Biochemist: The target is a TM2 domain-containing protein from Bacillota, or possibly one domain of it: MSMADREIVEPARPAPVQRPVQPVAPQPAPVAYNEKRYNKHVFVWVFTFLLGGLGIDRFVRGQVGLGILKLITCGGVGIWATVDWIIGLVKVYGSAYGQDEEVVFIDGKYSK

The starting design is a 73-residue minibinder: SHEERERARRFLYRFADILKKRGIPAGVAEMIEAILESAPAVTIYHNLKVTLKDSDDPEVRALVAEADALDNQ

Computed backbone of the complex, before any changes:
């Protein structure tokens, strides 16, 4: 068993050829997050506006605990549900998703 | 609180106008303005102002900053 210290590598560069950089090869999307996508109009009008008092918008985002809390408080007596709906409108129709067709949630939060 | 309700009303009207400029249909903006007539409008205003402080829209952030300044005078 003997690892010779001397064989140490110096930081010789890995011999590669560097090619660069050619750009933009389409990189594989790095993903492994809990991602959920919905039509932005369905999310804001059906899940958040119509069903928000039942917490459905929070459930479909993956925030089950908040969805349960929202459900048992009746949308925070309407205040929580109204605020969530207005924020959804800003996200969906504002600069974040205005050019997109879907809203995207990563780990329960708006992706952008 | 009468003055506070008027500040909430002005904020929500201006917020709705910003949304119309961003292409939100006018009917949606009118629904937001209708919140002004609800009993909890001042509570909704304060919660919304806090949440919108970090908005990606610089005009919305400016509206919130102005509203904060007025609420603190």
């Amino acid at each position: 068993m003997s690892m010779a210290d001397r064989e140490i590598v110096e930081p010789a560069r890995p011999a590669p050829v560097q090619r660069p950089v050619q750009p933009v090869a389409p990189q594989p999307a790095p993903v492994a997050y809990n991602e959920k996508r919905y039509n932005k109009h369905v999310f804001v009008w059906v899940f958040t506006f119509l069903l928000g008092g039942l917490g459905i918008d929070r459930f479909v985002r993956g925030q089950v605990g908040l969805g349960i809390l929202k459900l048992i408080t009746c949308g925070g007596v309407g205040i929580w549900a109204t605020v969530d709906w207005i924020i959804g409108l800003v996200k969906v129709y504002g600069s974040a998703y205005g050019q997109d067709e879907e809203v995207v949630f990563i780990d329960g939060k708006y992706s952008k | 609180s009468h003055e506070e309700r008027e500040r909430a009303r002005r904020f929500l009207y201006r917020f709705a106008d910003i949304l119309k400029k961003r292409g939100i249909p006018a009917g949606v903006a009118e629904m937001i303005e209708a919140i002004l007539e609800s009993a909890p409008a001042v509570t909704i205003y304060h919660n919304l102002k806090v949440t919108l402080k970090d908005s990606d829209d610089p005009e919305v952030r400016a509206l919130v900053a102005e509203a904060d300044a007025l609420d603190n005078q």

How does it sit on the target?

Structural biologist: None of these binders has been made or assayed, so every structure and effect on binding is a prediction. The binder lays three helices and their connecting loops against a largely hydrophobic, helical surface. From helix 1, Phe15 meets target Ile86 and Val90. From helix 2, Val28 rests on target Trp45 and Leu89, and Met31 lies against target Trp45, Phe49 and Trp85. Helix 3 runs along target Ile79, Thr82, Ile86 and Ile87. This design is our first baseline, and each mutant is compared with the best design up to that point.

Biochemist: What does p.Asp56Trp do, in the binder loop after helix 3?

Structural biologist: It is predicted to diminish binding. Asp56 only grazes target Ser95 and Ala96, and the mutant cannot be placed reliably, so its contacts are unknown. A bulky indole may suit this loop less well than a small, charged side chain. Asp56 stays.

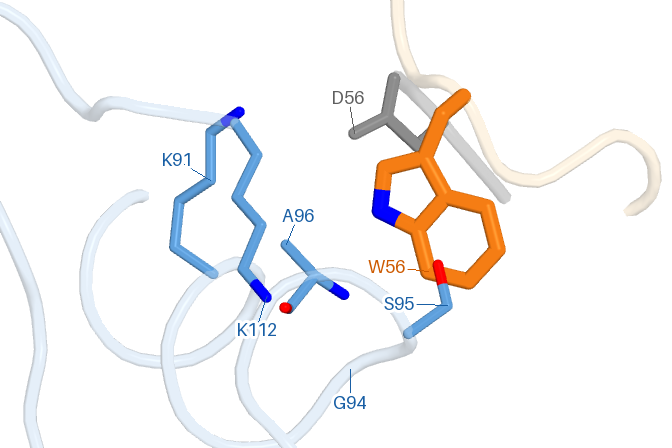
p.Asp56Trp overlaid on the baseline pose near target Gly94, Ser95 and Ala96, with the old side chain gray, the new one orange and target residues blue. Only one of the repeated predictions is pictured each time, with dashes for its possible hydrogen bonds; the discussion ignores those that don't recur across predictions.

Biochemist: And p.Met31Trp, in helix 2?

Structural biologist: The modelled interaction gets weaker, so the edit is dropped. Met31 nestles against target Trp45, Phe49 and Trp85, whereas the mutant has no dependable pose. Perhaps flexible methionine adapts to those rings in a way that a large, rigid tryptophan cannot.

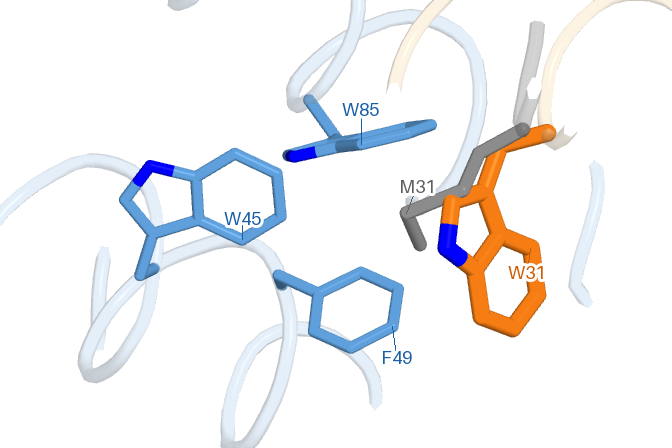
p.Met31Trp overlaid on the baseline pose, with target Trp45, Phe49 and Trp85.

Biochemist: How about p.Leu19Phe, in helix 1?

Structural biologist: Predicted binding is about the same. Leu19 touches target Val90, and phenylalanine reaches target Tyr93 as well. Binder helix 3 gains contacts with target Val83 and Val90, but binder Val28 and Ile32 lose target Leu89. The gains and losses may cancel, and the baseline keeps leucine.

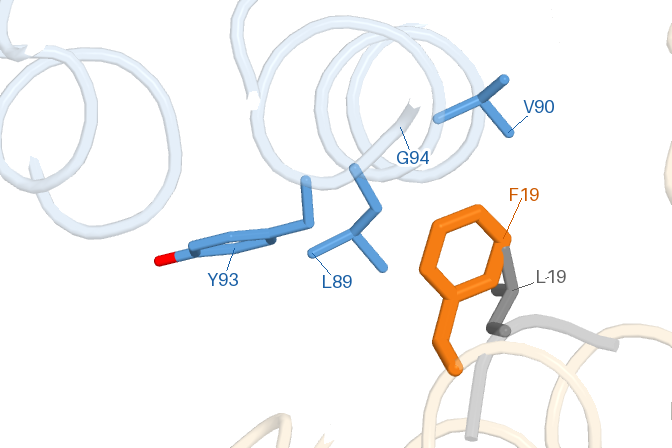
p.Leu19Phe with target Leu89, Val90, Tyr93 and Gly94.

Biochemist: What happens with p.Thr43Met, early in helix 3?

Structural biologist: It is expected neither to help nor to hurt. Both side chains rest on target Ile79, and binder Ile35 picks up target Thr82. A longer, greasier side chain seems to offer little here, so Thr43 remains.

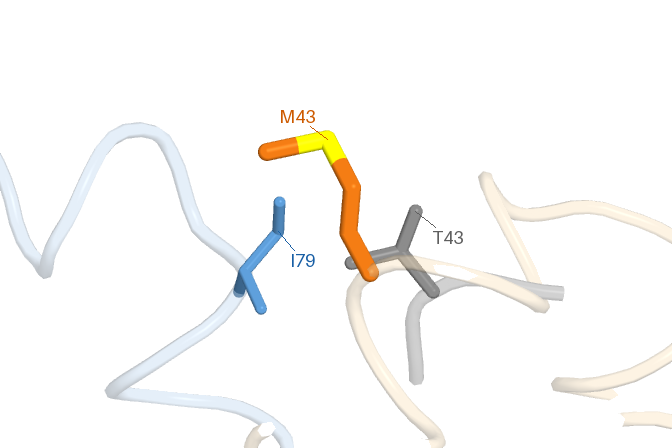
p.Thr43Met beside target Ile79.

Biochemist: Back in helix 2, what about p.Met31Ser?

Structural biologist: That is expected to hurt, and it is not kept. The mutant's placement is uncertain, but a short, polar serine probably cannot cover target Trp45, Phe49 and Trp85 as methionine does. Together with the tryptophan result, this suggests that both hydrophobic reach and shape matter.

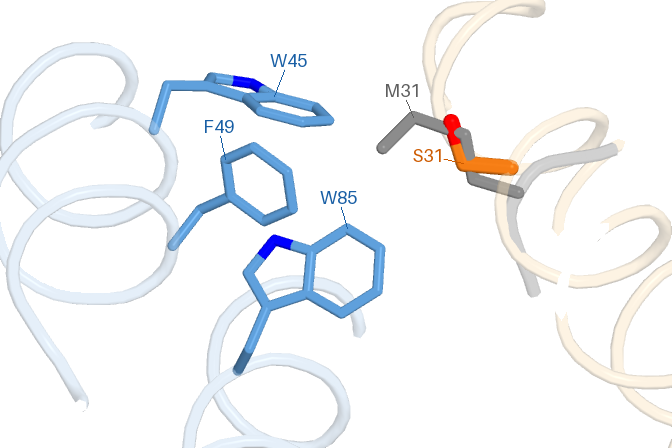
p.Met31Ser overlaid on the baseline pose, with target Trp45, Phe49 and Trp85.

Biochemist: What does p.Thr51Asn do, in helix 3?

Structural biologist: It is predicted to boost binding, and this mutant becomes the baseline. Asparagine touches target Ile87 just as threonine does. Elsewhere, binder Arg22 gains target Tyr93 and Gly94, and binder Val28 gains target Trp85, while binder Met31 loses target Trp45. Removing a beta-branched side chain may let the helices settle differently, although the local contact does not explain the gain.

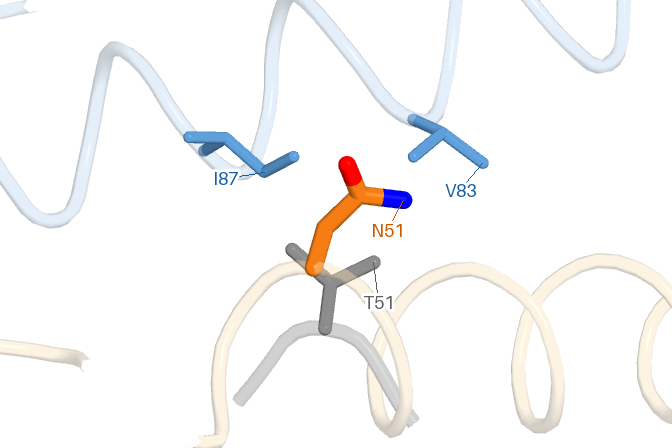
p.Thr51Asn with target Val83 and Ile87.

Biochemist: On that baseline, how does p.Met31Pro fare?

Structural biologist: The modelled interaction gets much weaker. Met31 now lies against target Phe49 and Trp85, and no reliable pose emerges with proline. Proline lacks both methionine's reach and a backbone amide hydrogen, so it probably gives up that packing and disturbs helix 2. Methionine stays.

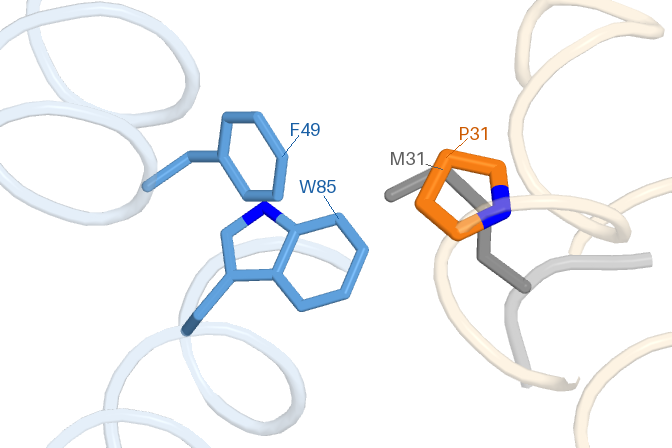
p.Met31Pro with target Phe49 and Trp85.

Biochemist: And p.Leu36Ala, further along helix 2?

Structural biologist: This edit is expected to help greatly, and it is carried forward. Neither leucine nor alanine makes lasting contact with the target. Binder Arg22 loses target Gly94 and binder Pro25 loses target Tyr93, so the contacts do not account for the gain. Alanine is small and favors helices, and it may improve how the binder's own helices fit together.

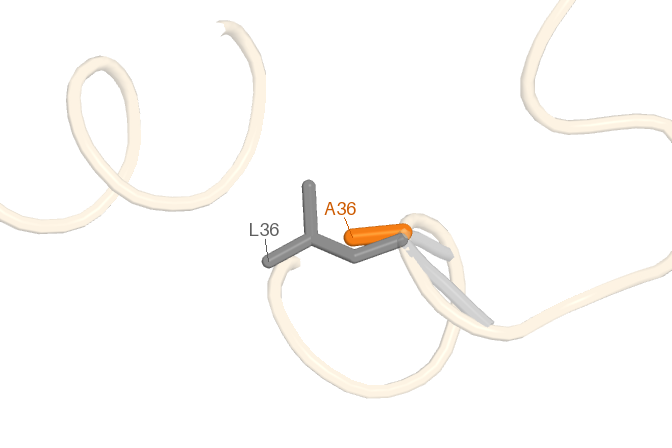
p.Leu36Ala, with no target residue near enough to be drawn.

Biochemist: What about p.Thr43Pro?

Structural biologist: Predicted binding hardly moves, and the baseline stands. Proline keeps threonine's contact with target Ile79. The position lies near the start of helix 3, where proline is generally easier to accommodate, which may explain the tolerance.

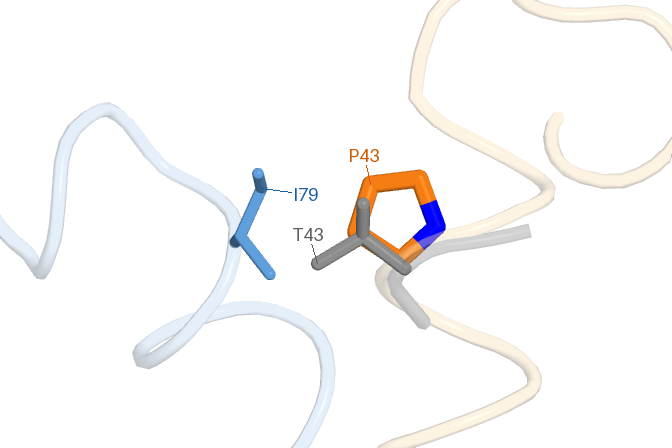
p.Thr43Pro beside target Ile79.

Biochemist: How does p.Asn51Ser compare with the baseline?

Structural biologist: It is predicted to diminish binding sharply, so Asn51 stays. Serine still touches target Ile87, and helix 3 gains contacts with target Ile79 and Ile87. However, binder Leu19, Arg22 and Ile44 lose target Leu89, Tyr93 and Val83, respectively. The shorter side chain may shift the binder at the expense of helix 1.

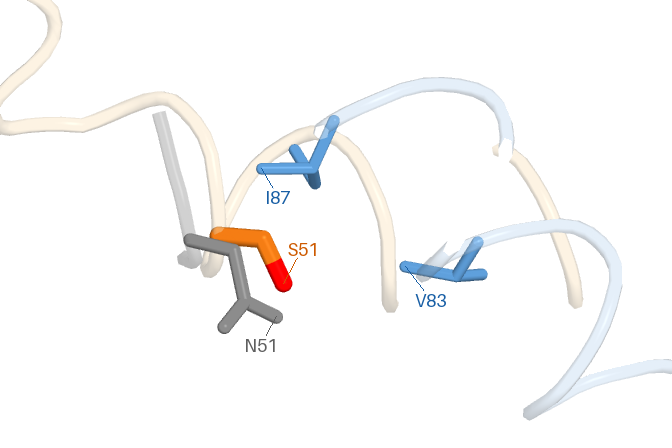
p.Asn51Ser with target Val83 and Ile87.

Biochemist: And p.Asn51Tyr, at the same position?

Structural biologist: That is expected to hurt badly too, and it is set aside. Tyrosine keeps the contact with target Ile87. Binder Pro25, Met31 and Ile35 gain contacts, but binder Leu19 and Arg22 again lose target Leu89 and Tyr93, and binder Val28 loses target Trp45. Since all four residues tried here reach target Ile87, asparagine's advantage may lie in how it seats the rest of the binder.

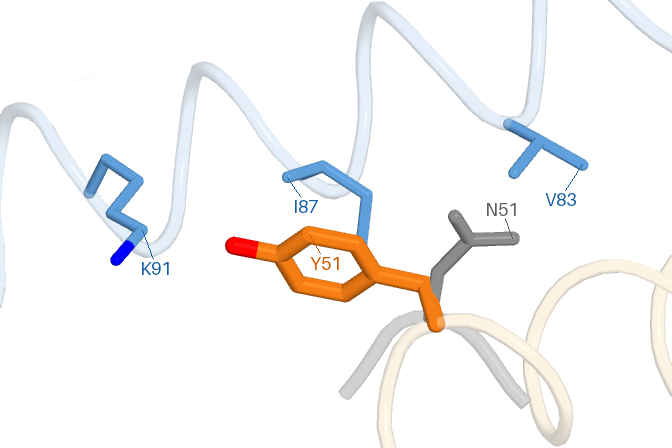
p.Asn51Tyr with target Val83, Ile87 and Lys91.

Biochemist: One helical turn earlier, what does p.Asn47Phe do?

Structural biologist: The modelled interaction becomes far weaker. Asn47 sits against target Val83, while the mutant cannot be positioned with confidence. A phenyl ring suits valine chemically, but there may be no room for one here. The baseline keeps asparagine.

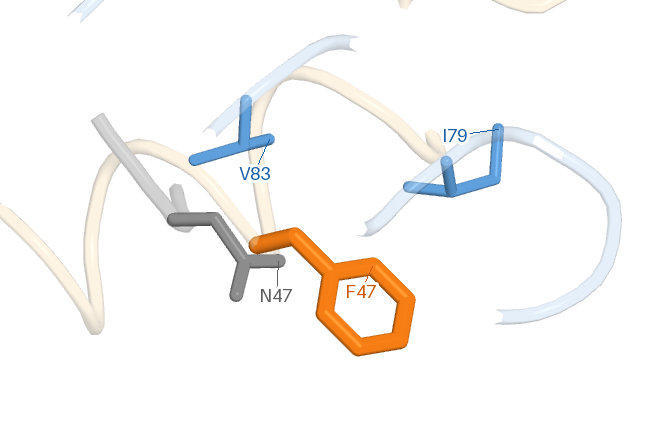
p.Asn47Phe with target Ile79 and Val83.

Biochemist: What about p.Asp57Lys, in the loop after helix 3?

Structural biologist: It is predicted to diminish binding greatly, so Asp57 remains. The aspartate only brushes target Gly94 and Ser95, and the mutant has no trustworthy pose. Reversing the charge near target Lys91 could cause repulsion, or the loop could change shape, but such light contacts cannot settle the cause.

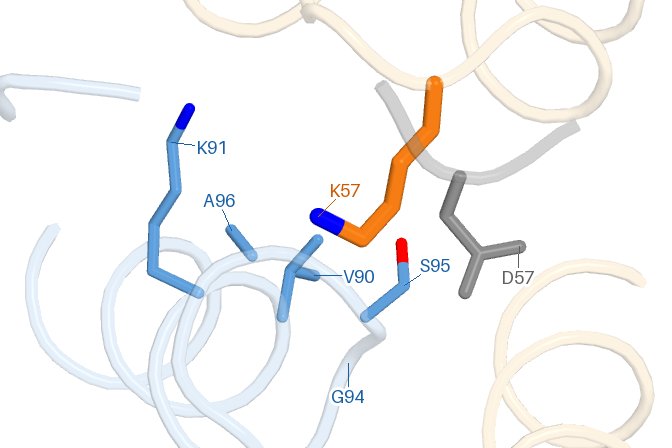
p.Asp57Lys with target Lys91, Gly94, Ser95 and their neighbors.

Biochemist: And p.Glu6Ala, in helix 1?

Structural biologist: The modelled interaction is essentially unchanged. Neither residue engages the target consistently, so this charge seems to matter little to the interface. The edit is not carried forward.

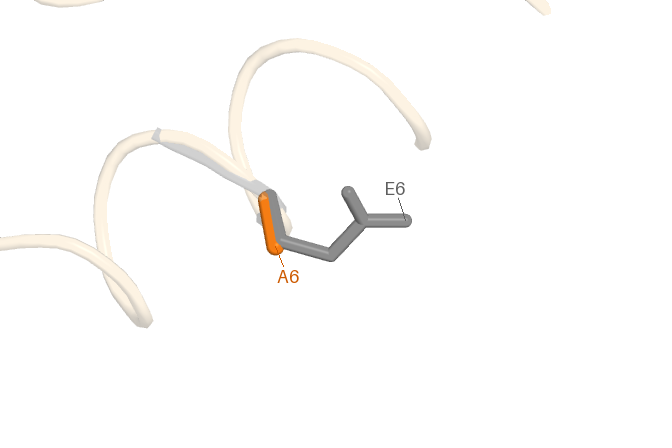
p.Glu6Ala, with no target residue close enough to be shown.

Biochemist: In the same helix, how does p.Leu12Phe fare?

Structural biologist: The modelled interaction gets stronger, making this mutant the baseline. Leu12 has no persistent target contact, whereas phenylalanine just reaches target Ile86. Binder Pro25 gains target Trp45 and Tyr93, and binder Val60 gains target Val90, while binder Leu19 loses Val90 and binder Ile44 loses target Val83. With so faint a direct contact, the ring may act mainly by adjusting the binder's internal packing.

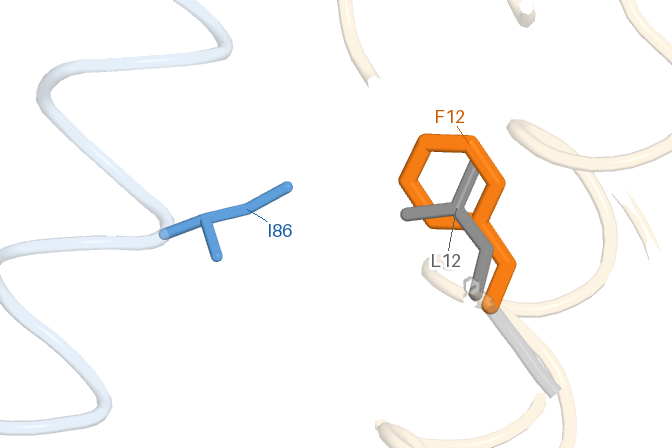
p.Leu12Phe beside target Ile86.

Biochemist: What does p.Val60Met do, in helix 4?

Structural biologist: Expected binding stays about level, and Val60 is retained. Either side chain lies against target Val90. Binder Arg22 trades its packing against target Tyr93 for a hydrogen bond to that residue's backbone, apparently an even exchange.

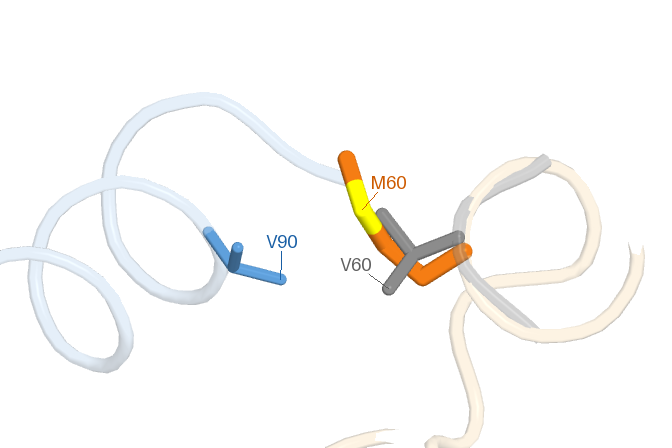
p.Val60Met beside target Val90.

Biochemist: How about p.Ile24Glu, in the loop between helices 1 and 2?

Structural biologist: It is expected to hurt severely, so Ile24 stays. Glutamate still touches target Tyr93, as isoleucine does, and binder Met31 even regains target Trp45. The likely cost is chemical: isoleucine offers the ring a nonpolar surface, whereas a carboxylate pays a penalty for being shielded from water.

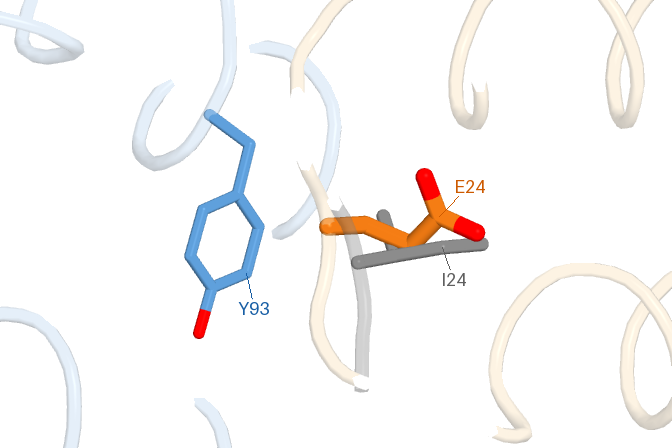
p.Ile24Glu beside target Tyr93.

Biochemist: And p.Val28Leu, in helix 2?

Structural biologist: This edit is predicted to diminish binding by a wide margin, and it is dropped. Leucine meets target Trp45, Trp85 and Leu89 just as valine does, but binder Pro25 loses target Trp45 and Tyr93. The longer side chain may act as a wedge that lifts the neighboring loop away.

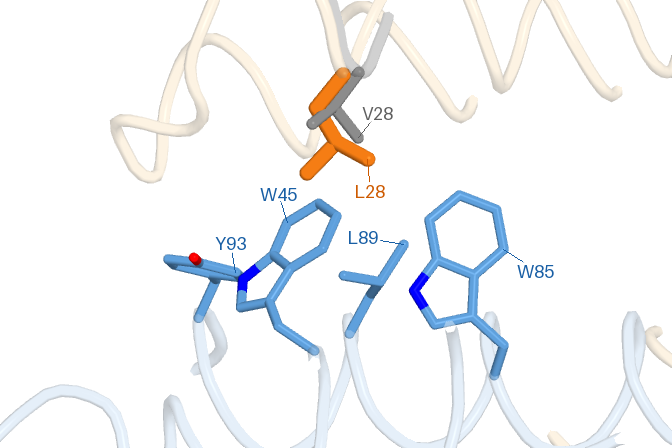
p.Val28Leu with target Trp45, Trp85, Leu89 and Tyr93.

Biochemist: Which design comes out best overall?

Structural biologist: The one carrying p.Leu12Phe/p.Leu36Ala/p.Thr51Asn, which has a confidently modelled interface and is predicted to bind far better than the start: SHEERERARRFFYRFADILKKRGIPAGVAEMIEAIAESAPAVTIYHNLKVNLKDSDDPEVRALVAEADALDNQ

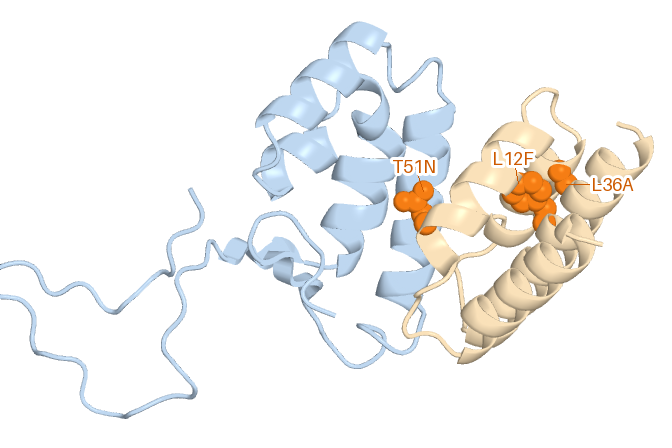
The whole final complex, with the target pale blue, the binder pale orange and the side chains changed by p.Leu12Phe/p.Leu36Ala/p.Thr51Asn as orange spheres.

Biochemist: So what does this target want from a binder?

Structural biologist: The predictions favor closely fitted nonpolar side chains against its aromatic residues. That means a compact valine at binder position 28 for target Trp45, Trp85 and Leu89, a flexible methionine at 31 for target Phe49 and Trp85, and a hydrophobic residue at 24 for target Tyr93, flanked by binder Arg22 and Pro25. Binder Phe15, Leu19, Ile44, Leu48, Leu52 and Val60 cover the target's aliphatic stretch from Ile79 to Val90, although most of those positions are not varied here.

Against target Val83 and Ile87, the modest asparagines at binder positions 47 and 51 fare best among the residues tried. The predictions also favor keeping binder Asp56, whose backbone hydrogen bond reaches target Ser95 in the final design, and its neighbor Asp57. Behind the interface, they prefer phenylalanine at 12 and alanine at 36, while positions 6, 19, 43 and 60 tolerate the edits tried without benefit.

They argue against extra bulk at binder positions 28, 47 and 56, serine or a large aromatic at 31 or 51, proline at 31, a negative charge at 24 and a positive one at 57. Touching the same target residues is not enough to preserve predicted binding, because the side chain's size, shape and polarity appear to matter as well.